The target is the sigma subunit of methylaspartate mutase from Bacteroidota, possibly a single domain of it.

Target sequence: MKALALLTTVPSDAHNWNLIFMQLLLEENGFTVINLGPCVPYDLLASACLKHNPDVVVVSTINGHGFIEGKALITETRKVPGLADTPFFIGGKLSTDATLSHLYAVELELAGYRKAFNGGDGLPDFLQQLEQIKSRKTTLSVLPPPR

Starting binder: SRIRVFRRGPREFHVVIPVSPGETPEEMREELRNFQRSPEARELLREMREGMRENPGASFFLRISFPEDEDDEDESSETVRLTPDDFSF

Predicted starting complex, target first:
């Protein structure tokens, strides 16, 4: 049984091909992917999370609004019953000011993302995070019951 | 599907998505989504990603056209510039 990733972006981001590349990456790493496409409103994202119960949500955004809209995204999503603990990742171009990208990533993690990436050399760390998600799912589904 | 992919240069690709007369914008988007799920698209994207790794600052140019006439593959096209941002996280 493959882990399920819900792939999304922020409401103002109309870019499409970054989502397609991320879908390829997730599929190559053993995930079934639901790709919500560009310009995803926060309430549609929350509804999709409740409907599909994904093992991970991946927010890919490159229009420079990822810090502002990504922070609102996680804040609103964590208010929804059932979504308090779902692992969320965000990455791409989080702001137009590259010199502050590290600080923005830290603030996004404090706001509720499991990890935030700023479009640099974060892919190896992201892939390691995906392995942890898959490992947890495999462990829970194959452990024998206690004797 | 009838979607064709051409390599026009080292970092230039052209995806031709034929449309029927009267096809709606939503039907055209569905055809593009079908391409995005195809083995041909996956191979194209792997090639772009490999090229990006070899030259991290380079862009790729992807022309997407929706011709109603199979003989005019350049009709009604747009060009998408794929930058390093598109491949990064």
């Amino acid at each position: 049984m493959k882990a399920l990733a819900l792939l999304t972006t922020v409401p103002s981001d109309a870019h499409n091909w970054n989502l397609i590349f991320m879908q390829l990456l997730l599929e190559e790493n053993g995930f079934t992917v639901i790709n919500l496409g560009p310009c995803v409103p926060y309430d549609l994202l929350a509804s999709a999370c409740l409907k599909h119960n994904p093992d991970v949500v991946v927010v890919s955004t490159i229009n420079g609004h990822g810090f502002i809209e990504g922070k609102a995204l996680i804040t609103e999503t964590r208010k929804v019953p059932g979504l308090a603990d779902t692992p969320f990742f965000i990455g791409g171009k989080l702001s137009t000011d590259a010199t502050l990208s590290h600080l923005y990533a830290v603030e996004l993690e404090l706001a509720g993302y499991r990890k935030a990436f700023n479009g640099g050399d974060g892919l190896p760390d992201f892939l390691q995070q995906l392995e942890q998600i898959k490992s947890r799912k495999t462990t829970l589904s194959v452990l024998p019951p206690p004797r | 599907s009838r979607i064709r992919v051409f390599r026009r240069g080292p970092r230039e690709f052209h995806v031709v998505i034929p449309v029927s007369p009267g096809e709606t914008p939503e039907e055209m988007r569905e055809e593009l989504r079908n391409f995005q799920r195809s083995p041909e698209a996956r191979e194209l994207l792997r090639e772009m990603r490999e090229g990006m790794r070899e030259n991290p600052g380079a862009s790729f140019f992807l022309r997407i056209s929706f011709p109603e006439d199979e003989d005019d593959e350049d009709e009604s096209s747009e060009t998408v510039r794929l930058t390093p941002d598109d491949f990064s996280f």

All structures and outcomes here are computed, so statements about binding are predictions that no experiment has checked.

## Trial 1: M48R

Q: What happens when M48, in the binder's second helix, becomes arginine?

A: M48R scores far below the parent, which is the best design so far and for now the starting binder. Methionine lies against the target's F21, whereas the arginine variant cannot be placed on the target with confidence. A charged tip probably suits this aromatic surface less well than an oily side chain does.

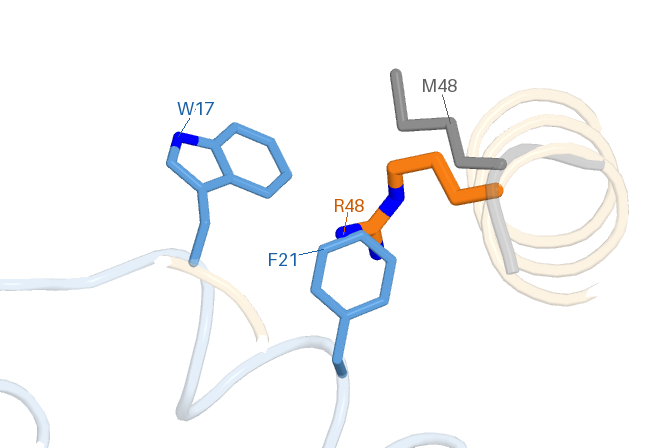
The M48R variant laid onto the parent's pose near target W17 and F21, with the old side chain gray, the new one orange and target residues blue. The close-ups each come from a single predicted structure, whose polar contacts are dashed; the text goes by what most predictions agree on, which may be fewer bonds.

## Trial 2: L82V

Q: How does a shorter hydrophobic residue do at L82, on the binder's fourth strand?

A: L82V is computed to be highly unfavorable. Leucine touches both W17 and F21 of the target, while valine reaches only W17. Binder D85 also loses contact with target I62. Valine keeps the nonpolar chemistry, so the shortfall seems to be one of reach.

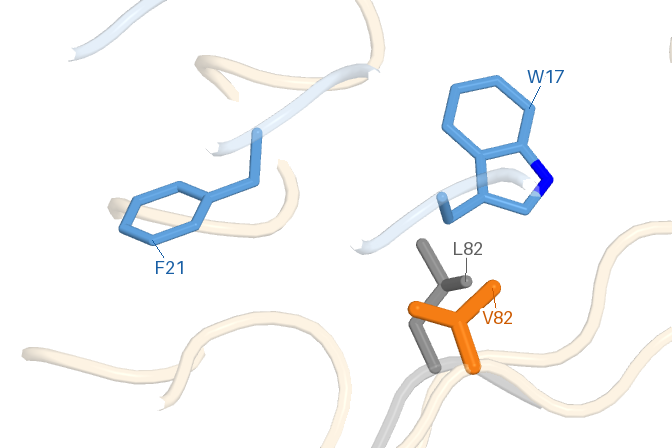
L82V beside target W17 and F21.

## Trial 3: L62K

Q: Can lysine stand in for L62 on the binder's third strand?

A: L62K is predicted to be very damaging. The parent's leucine rests on target W17, and with lysine no reliable binding arrangement emerges. One likely cost is taking a charged group out of water and into a hydrophobic contact.

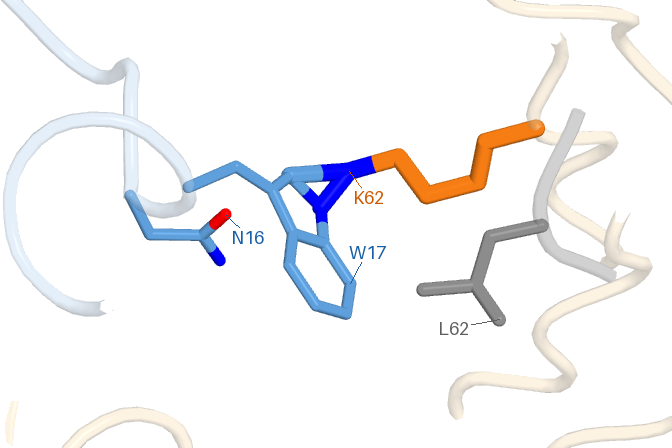
L62K with target N16 and W17.

## Trial 4: L82W

Q: What does a much larger side chain do at binder position 82?

A: L82W falls far below the parent. Where leucine bridges target W17 and F21, tryptophan leaves the model unsure how the proteins meet. Together with the valine result, this suggests a snug space in which valine is too short and tryptophan too bulky.

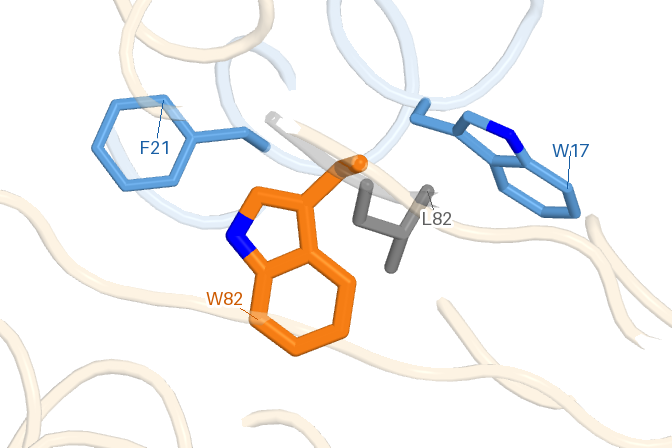
L82W next to target W17 and F21.

## Trial 5: L45T

Q: What follows from putting a small polar residue at L45, in the binder's second helix?

A: L45T is predicted to be tolerated, scoring about level with the parent. Leucine covers target W17, F21 and L24; threonine keeps F21 and L24 but trades W17 for I20. Binder A41 and M48 now touch W17, and binder Q36 reaches target N16, which may make up for the smaller side chain. With no clear gain, the swap is not carried forward.

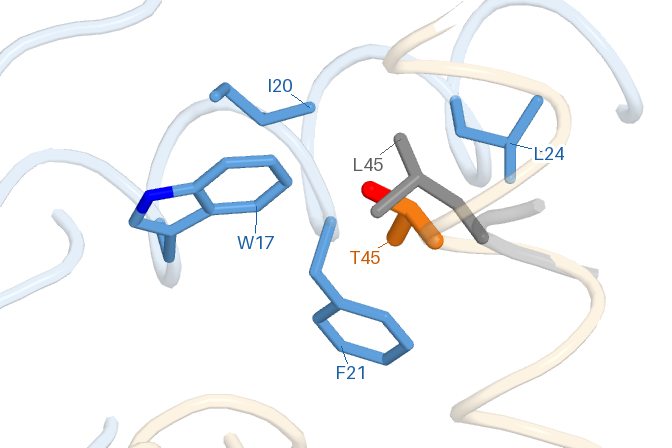
L45T among target W17, I20, F21 and L24.

## Trial 6: F89L

Q: How does the binder fare with leucine in place of its last residue, F89?

A: F89L is computed to be strongly unfavorable. The phenylalanine nestles among the target's M22, V58, S60, F89, I90, G91, F117, L123 and F126, and its backbone hydrogen-bonds to that of target G119. The leucine variant has no dependable pose. The ring looks like an anchor, filling a largely hydrophobic pocket in a way that a smaller, branched side chain cannot.

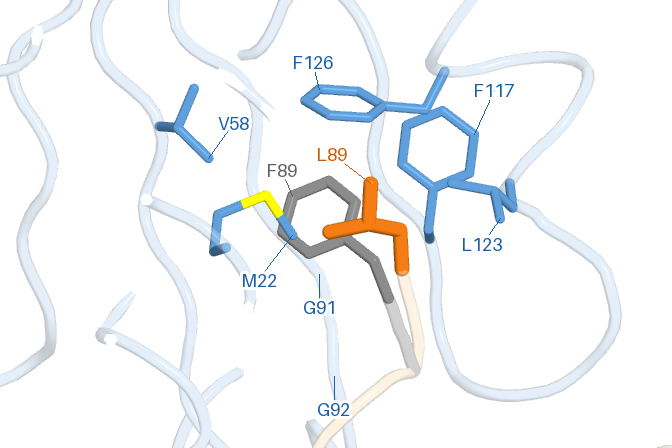
F89L with target M22, V58, G91, G92, F117, L123 and F126.

## Trial 7: R42N

Q: What if R42, in the binder's second helix, becomes a short, neutral asparagine?

A: R42N scores well below the parent, by a large margin. Arginine lies along target L24 and forms a salt bridge with target E27. Asparagine only grazes L24 and makes no salt bridge. It gives up both length and charge, and either could account for the drop.

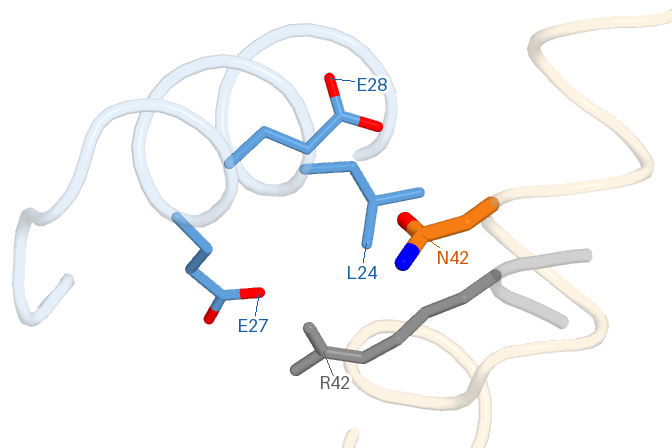
R42N near target L24, E27 and E28.

## Trial 8: M48K

Q: How does lysine, unbranched and flexible like methionine, do at binder position 48?

A: M48K is predicted to be severely damaging. In place of methionine's contact with target F21, there is no trustworthy docking at all. Arginine and lysine behave alike here, which points to their shared positive charge as the likely problem.

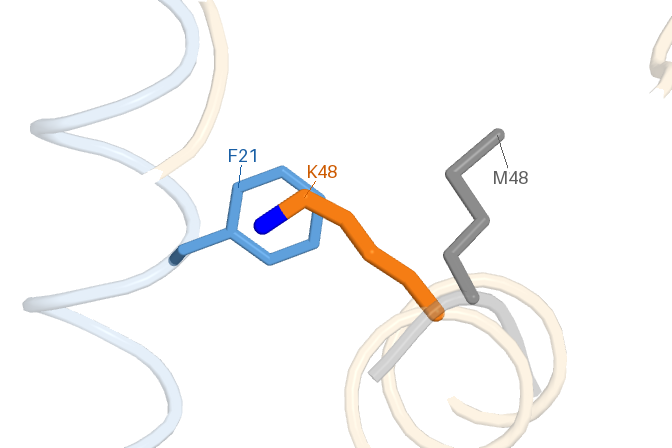
The M48K variant laid onto the parent's pose beside target F21.

## Trial 9: L62F

Q: What is the effect of an aromatic ring at binder position 62?

A: L62F lands far below the parent. Leucine touches target W17, but phenylalanine finds no lasting partner on the target, and the binder shifts. Binder V15, L32 and M52 pick up target W17, P38 and F21, respectively. Meanwhile binder L45 leaves target F21, binder D85 leaves target I62, and the salt bridge from binder R46 to target E28 breaks. Given the lysine result too, this site seems to need leucine's shape as well as its nonpolar character.

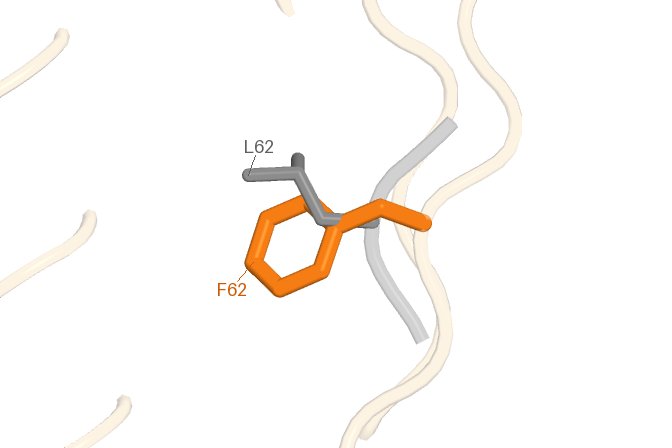
L62F with the old binder laid onto the new pose and no target residue close enough to draw.

## Trial 10: L45Q

Q: Does glutamine suit binder position 45?

A: L45Q is computed to be very unfavorable. Leucine sits over target W17, F21 and L24, while glutamine yields no convincing complex. Since threonine is tolerated, polarity alone is not the explanation. Glutamine may push its amide deep into the hydrophobic patch, whereas compact threonine can offer a methyl group.

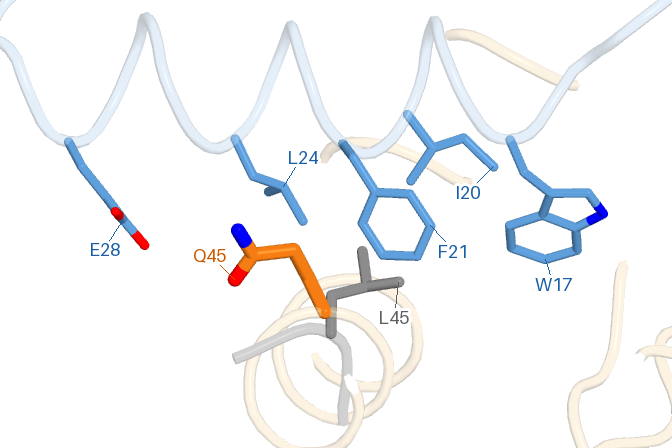
L45Q with target W17, I20, F21, L24 and E28.

## Trial 11: V80F

Q: What happens when V80, on the binder's fourth strand, grows into phenylalanine?

A: V80F scores above the parent and is carried forward. Valine hardly reaches target W17, whereas phenylalanine settles against it. Binder Q36 also gains a hydrogen bond to target N16. The larger ring plausibly fills spare room beside the tryptophan and shields more of its surface from water.

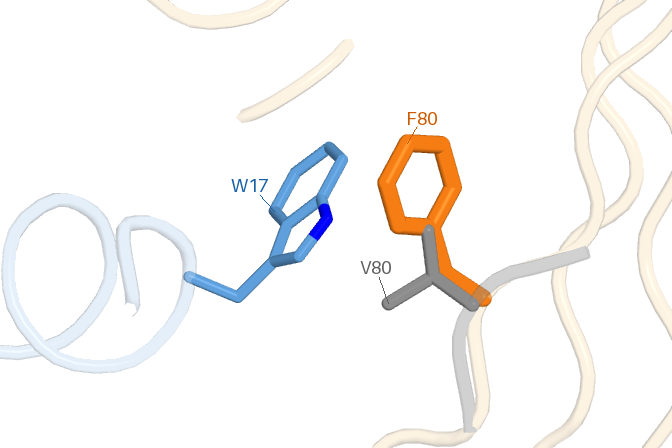
V80F beside target W17.

## Trial 12: Q36Y

Q: With V80F in the parent, how does tyrosine do at Q36 in the binder's first helix?

A: Q36Y is predicted to be highly damaging. Glutamine hydrogen-bonds to target N16 and touches target W17 and I20. Tyrosine contacts the same residues but lacks the hydrogen bond. Binder R46 also comes away from target L24, and binder D85 from target I62. The ring apparently cannot make up for a well-placed amide, and its bulk may disturb the wider fit.

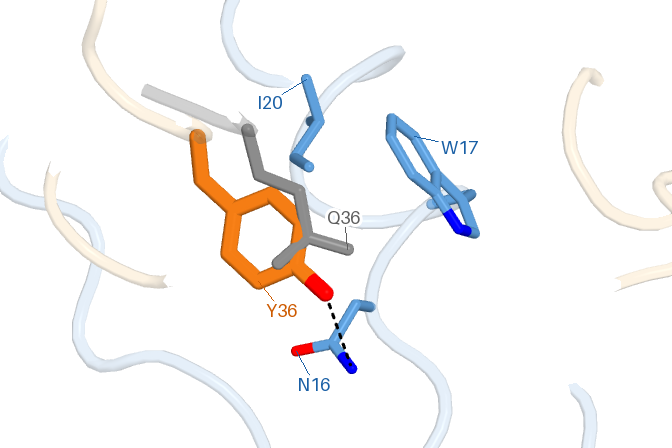
Q36Y with target N16, W17 and I20.

## Trial 13: F35D

Q: What comes of an acidic residue at F35, also in the binder's first helix?

A: F35D scores far below the parent. Phenylalanine leans on target W17, and with aspartate the binder's placement becomes uncertain. Removing a broad nonpolar face and adding a charge probably spoils the hydrophobic cluster around that tryptophan.

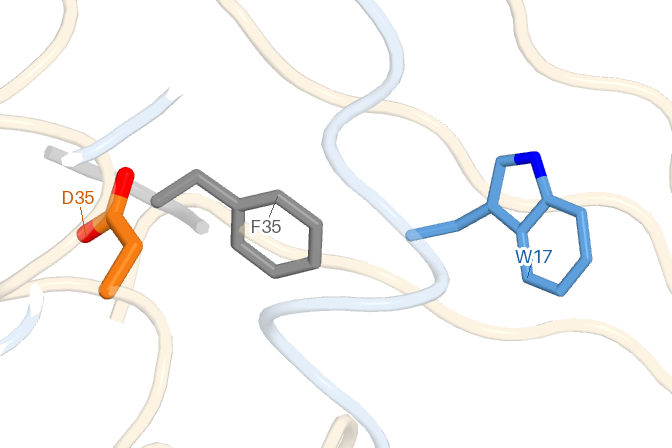
F35D beside target W17.

## Trial 14: E40Q

Q: Does removing the charge from E40, in the binder's second helix, make a difference?

A: E40Q is predicted to be advantageous, and the parent becomes V80F/E40Q. Neither glutamate nor glutamine has a stable contact with the target, although nearby binder R42 now touches target Q23. The contacts do not really explain the gain. Losing a negative charge might help near the target's acidic E27 and E28, but that is conjecture.

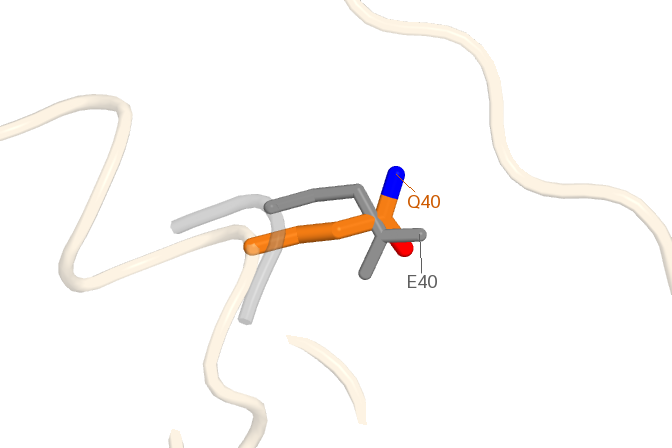
E40Q, with no target residue close enough to draw.

## Trial 15: S88I

Q: How does isoleucine do at S88, in the binder's terminal loop?

A: S88I is computed to be strongly unfavorable. Serine fits against target G119, while the isoleucine variant has no well-defined position on the target. A bulky, branched side chain may crowd the target's loop or keep the adjacent binder F89 from seating in its pocket.

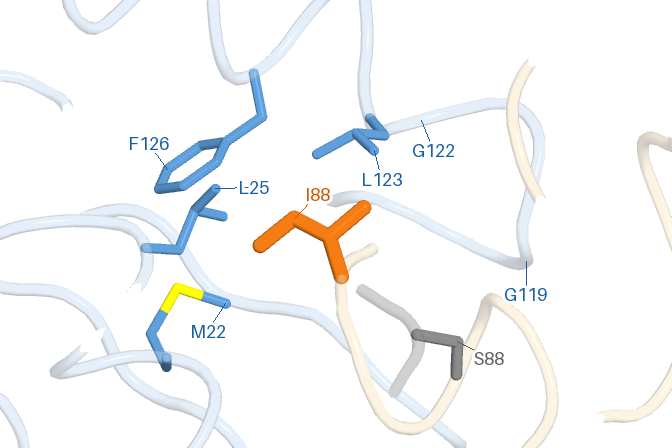
S88I near target M22, L25, G119, G122, L123 and F126.

## Trial 16: Q36Y

Q: What does tyrosine do at binder position 36 now that the parent also carries E40Q?

A: Q36Y again scores far below the parent. Tyrosine touches target N16, W17 and I20 without glutamine's hydrogen bond to N16. Binder L45 gains target L24, but binder F35 loses target W17, and binder R42 no longer presses against target Q23 and E27. The missing hydrogen bond is common to both tyrosine trials, which strengthens the case that it matters.

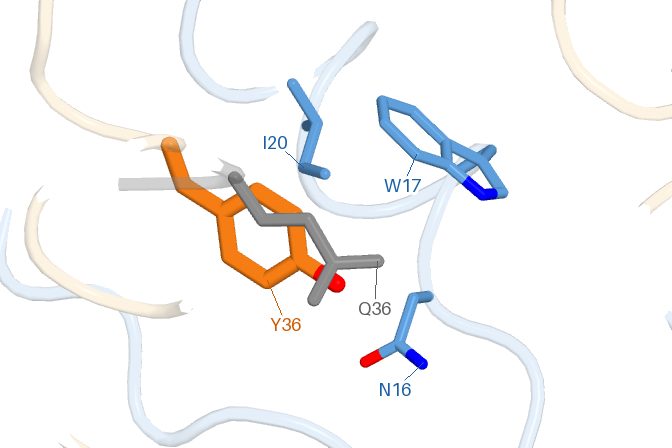
Q36Y in the V80F/E40Q parent, with target N16, W17 and I20.

## Trial 17: R42L

Q: What happens with a purely hydrophobic side chain at binder position 42?

A: R42L is predicted to be very damaging. Arginine runs along target Q23, L24 and E27 and forms a salt bridge with E27; leucine retains only L24. Binder F35 also loses target W17, and binder F89 loses the target's own F89. As asparagine drops too, this position seems to need arginine's long reach and positive tip.

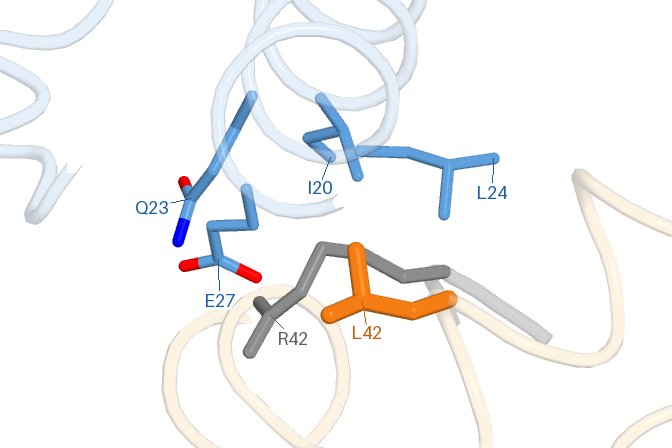
R42L with target I20, Q23, L24 and E27.

## Trial 18: F87Y

Q: What does an added hydroxyl do at F87, in the binder's terminal loop?

A: F87Y is computed to be highly unfavorable. Both rings contact target F21, so the local contacts leave the large drop unexplained. Elsewhere, binder R42 loses its packing against target Q23 and E27, and binder R49 leaves target F21. The hydroxyl may be hard to accommodate without nudging the binder's second helix.

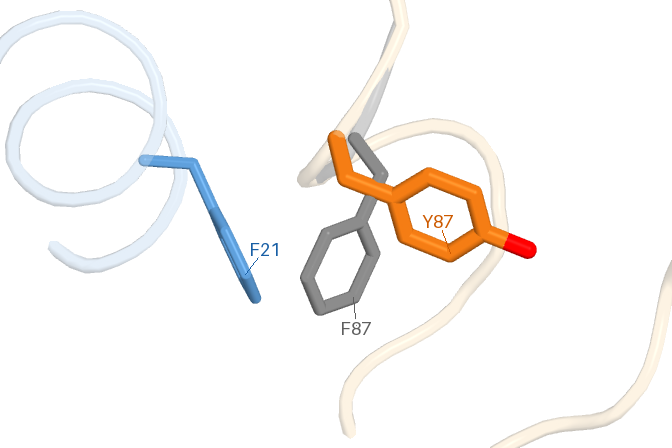
F87Y beside target F21.

## The resulting design

The best design overall is V80F/E40Q. It scores far above the starting binder, and its interface is predicted with confidence.

Final binder: SRIRVFRRGPREFHVVIPVSPGETPEEMREELRNFQRSPQARELLREMREGMRENPGASFFLRISFPEDEDDEDESSETFRLTPDDFSF

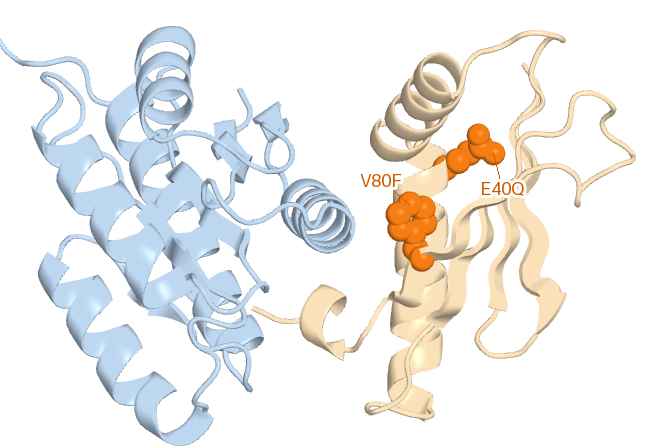
The whole final complex, with the target pale blue, the binder pale orange and the side chains that differ from the start as orange spheres.

## What this target wants

The predictions favor close hydrophobic packing around target W17 and F21. Binder F35, L45, L62, F80 and L82 gather on W17, while L45 and F87 cover F21. Size needs matching to each site: phenylalanine beats valine at 80, but leucine beats the alternatives tried at 62 and 82. Position 45 tolerates threonine, though not glutamine.

The models also favor phenylalanine at binder position 89, filling the pocket that includes target M22, V58, F117, L123 and F126. In the final design, its backbone hydrogen-bonds to target G92 and G119. Leading into it, a small serine at 88 and a ring without a hydroxyl at 87 are preferred.

Polar residues complete the predicted interface. Binder Q36 hydrogen-bonds to target N16, and binder R42 pairs with target E27. Binder R46 and R49 pair with target E28, though neither is varied here. Neutral glutamine is favored over glutamate at binder position 40, for reasons that remain unclear.

The predictions argue against charges at binder positions 35, 48 and 62, extra bulk at 36, 62, 82 and 88, and swaps that give up the salt bridge at 42 or the aromatic anchor at 89.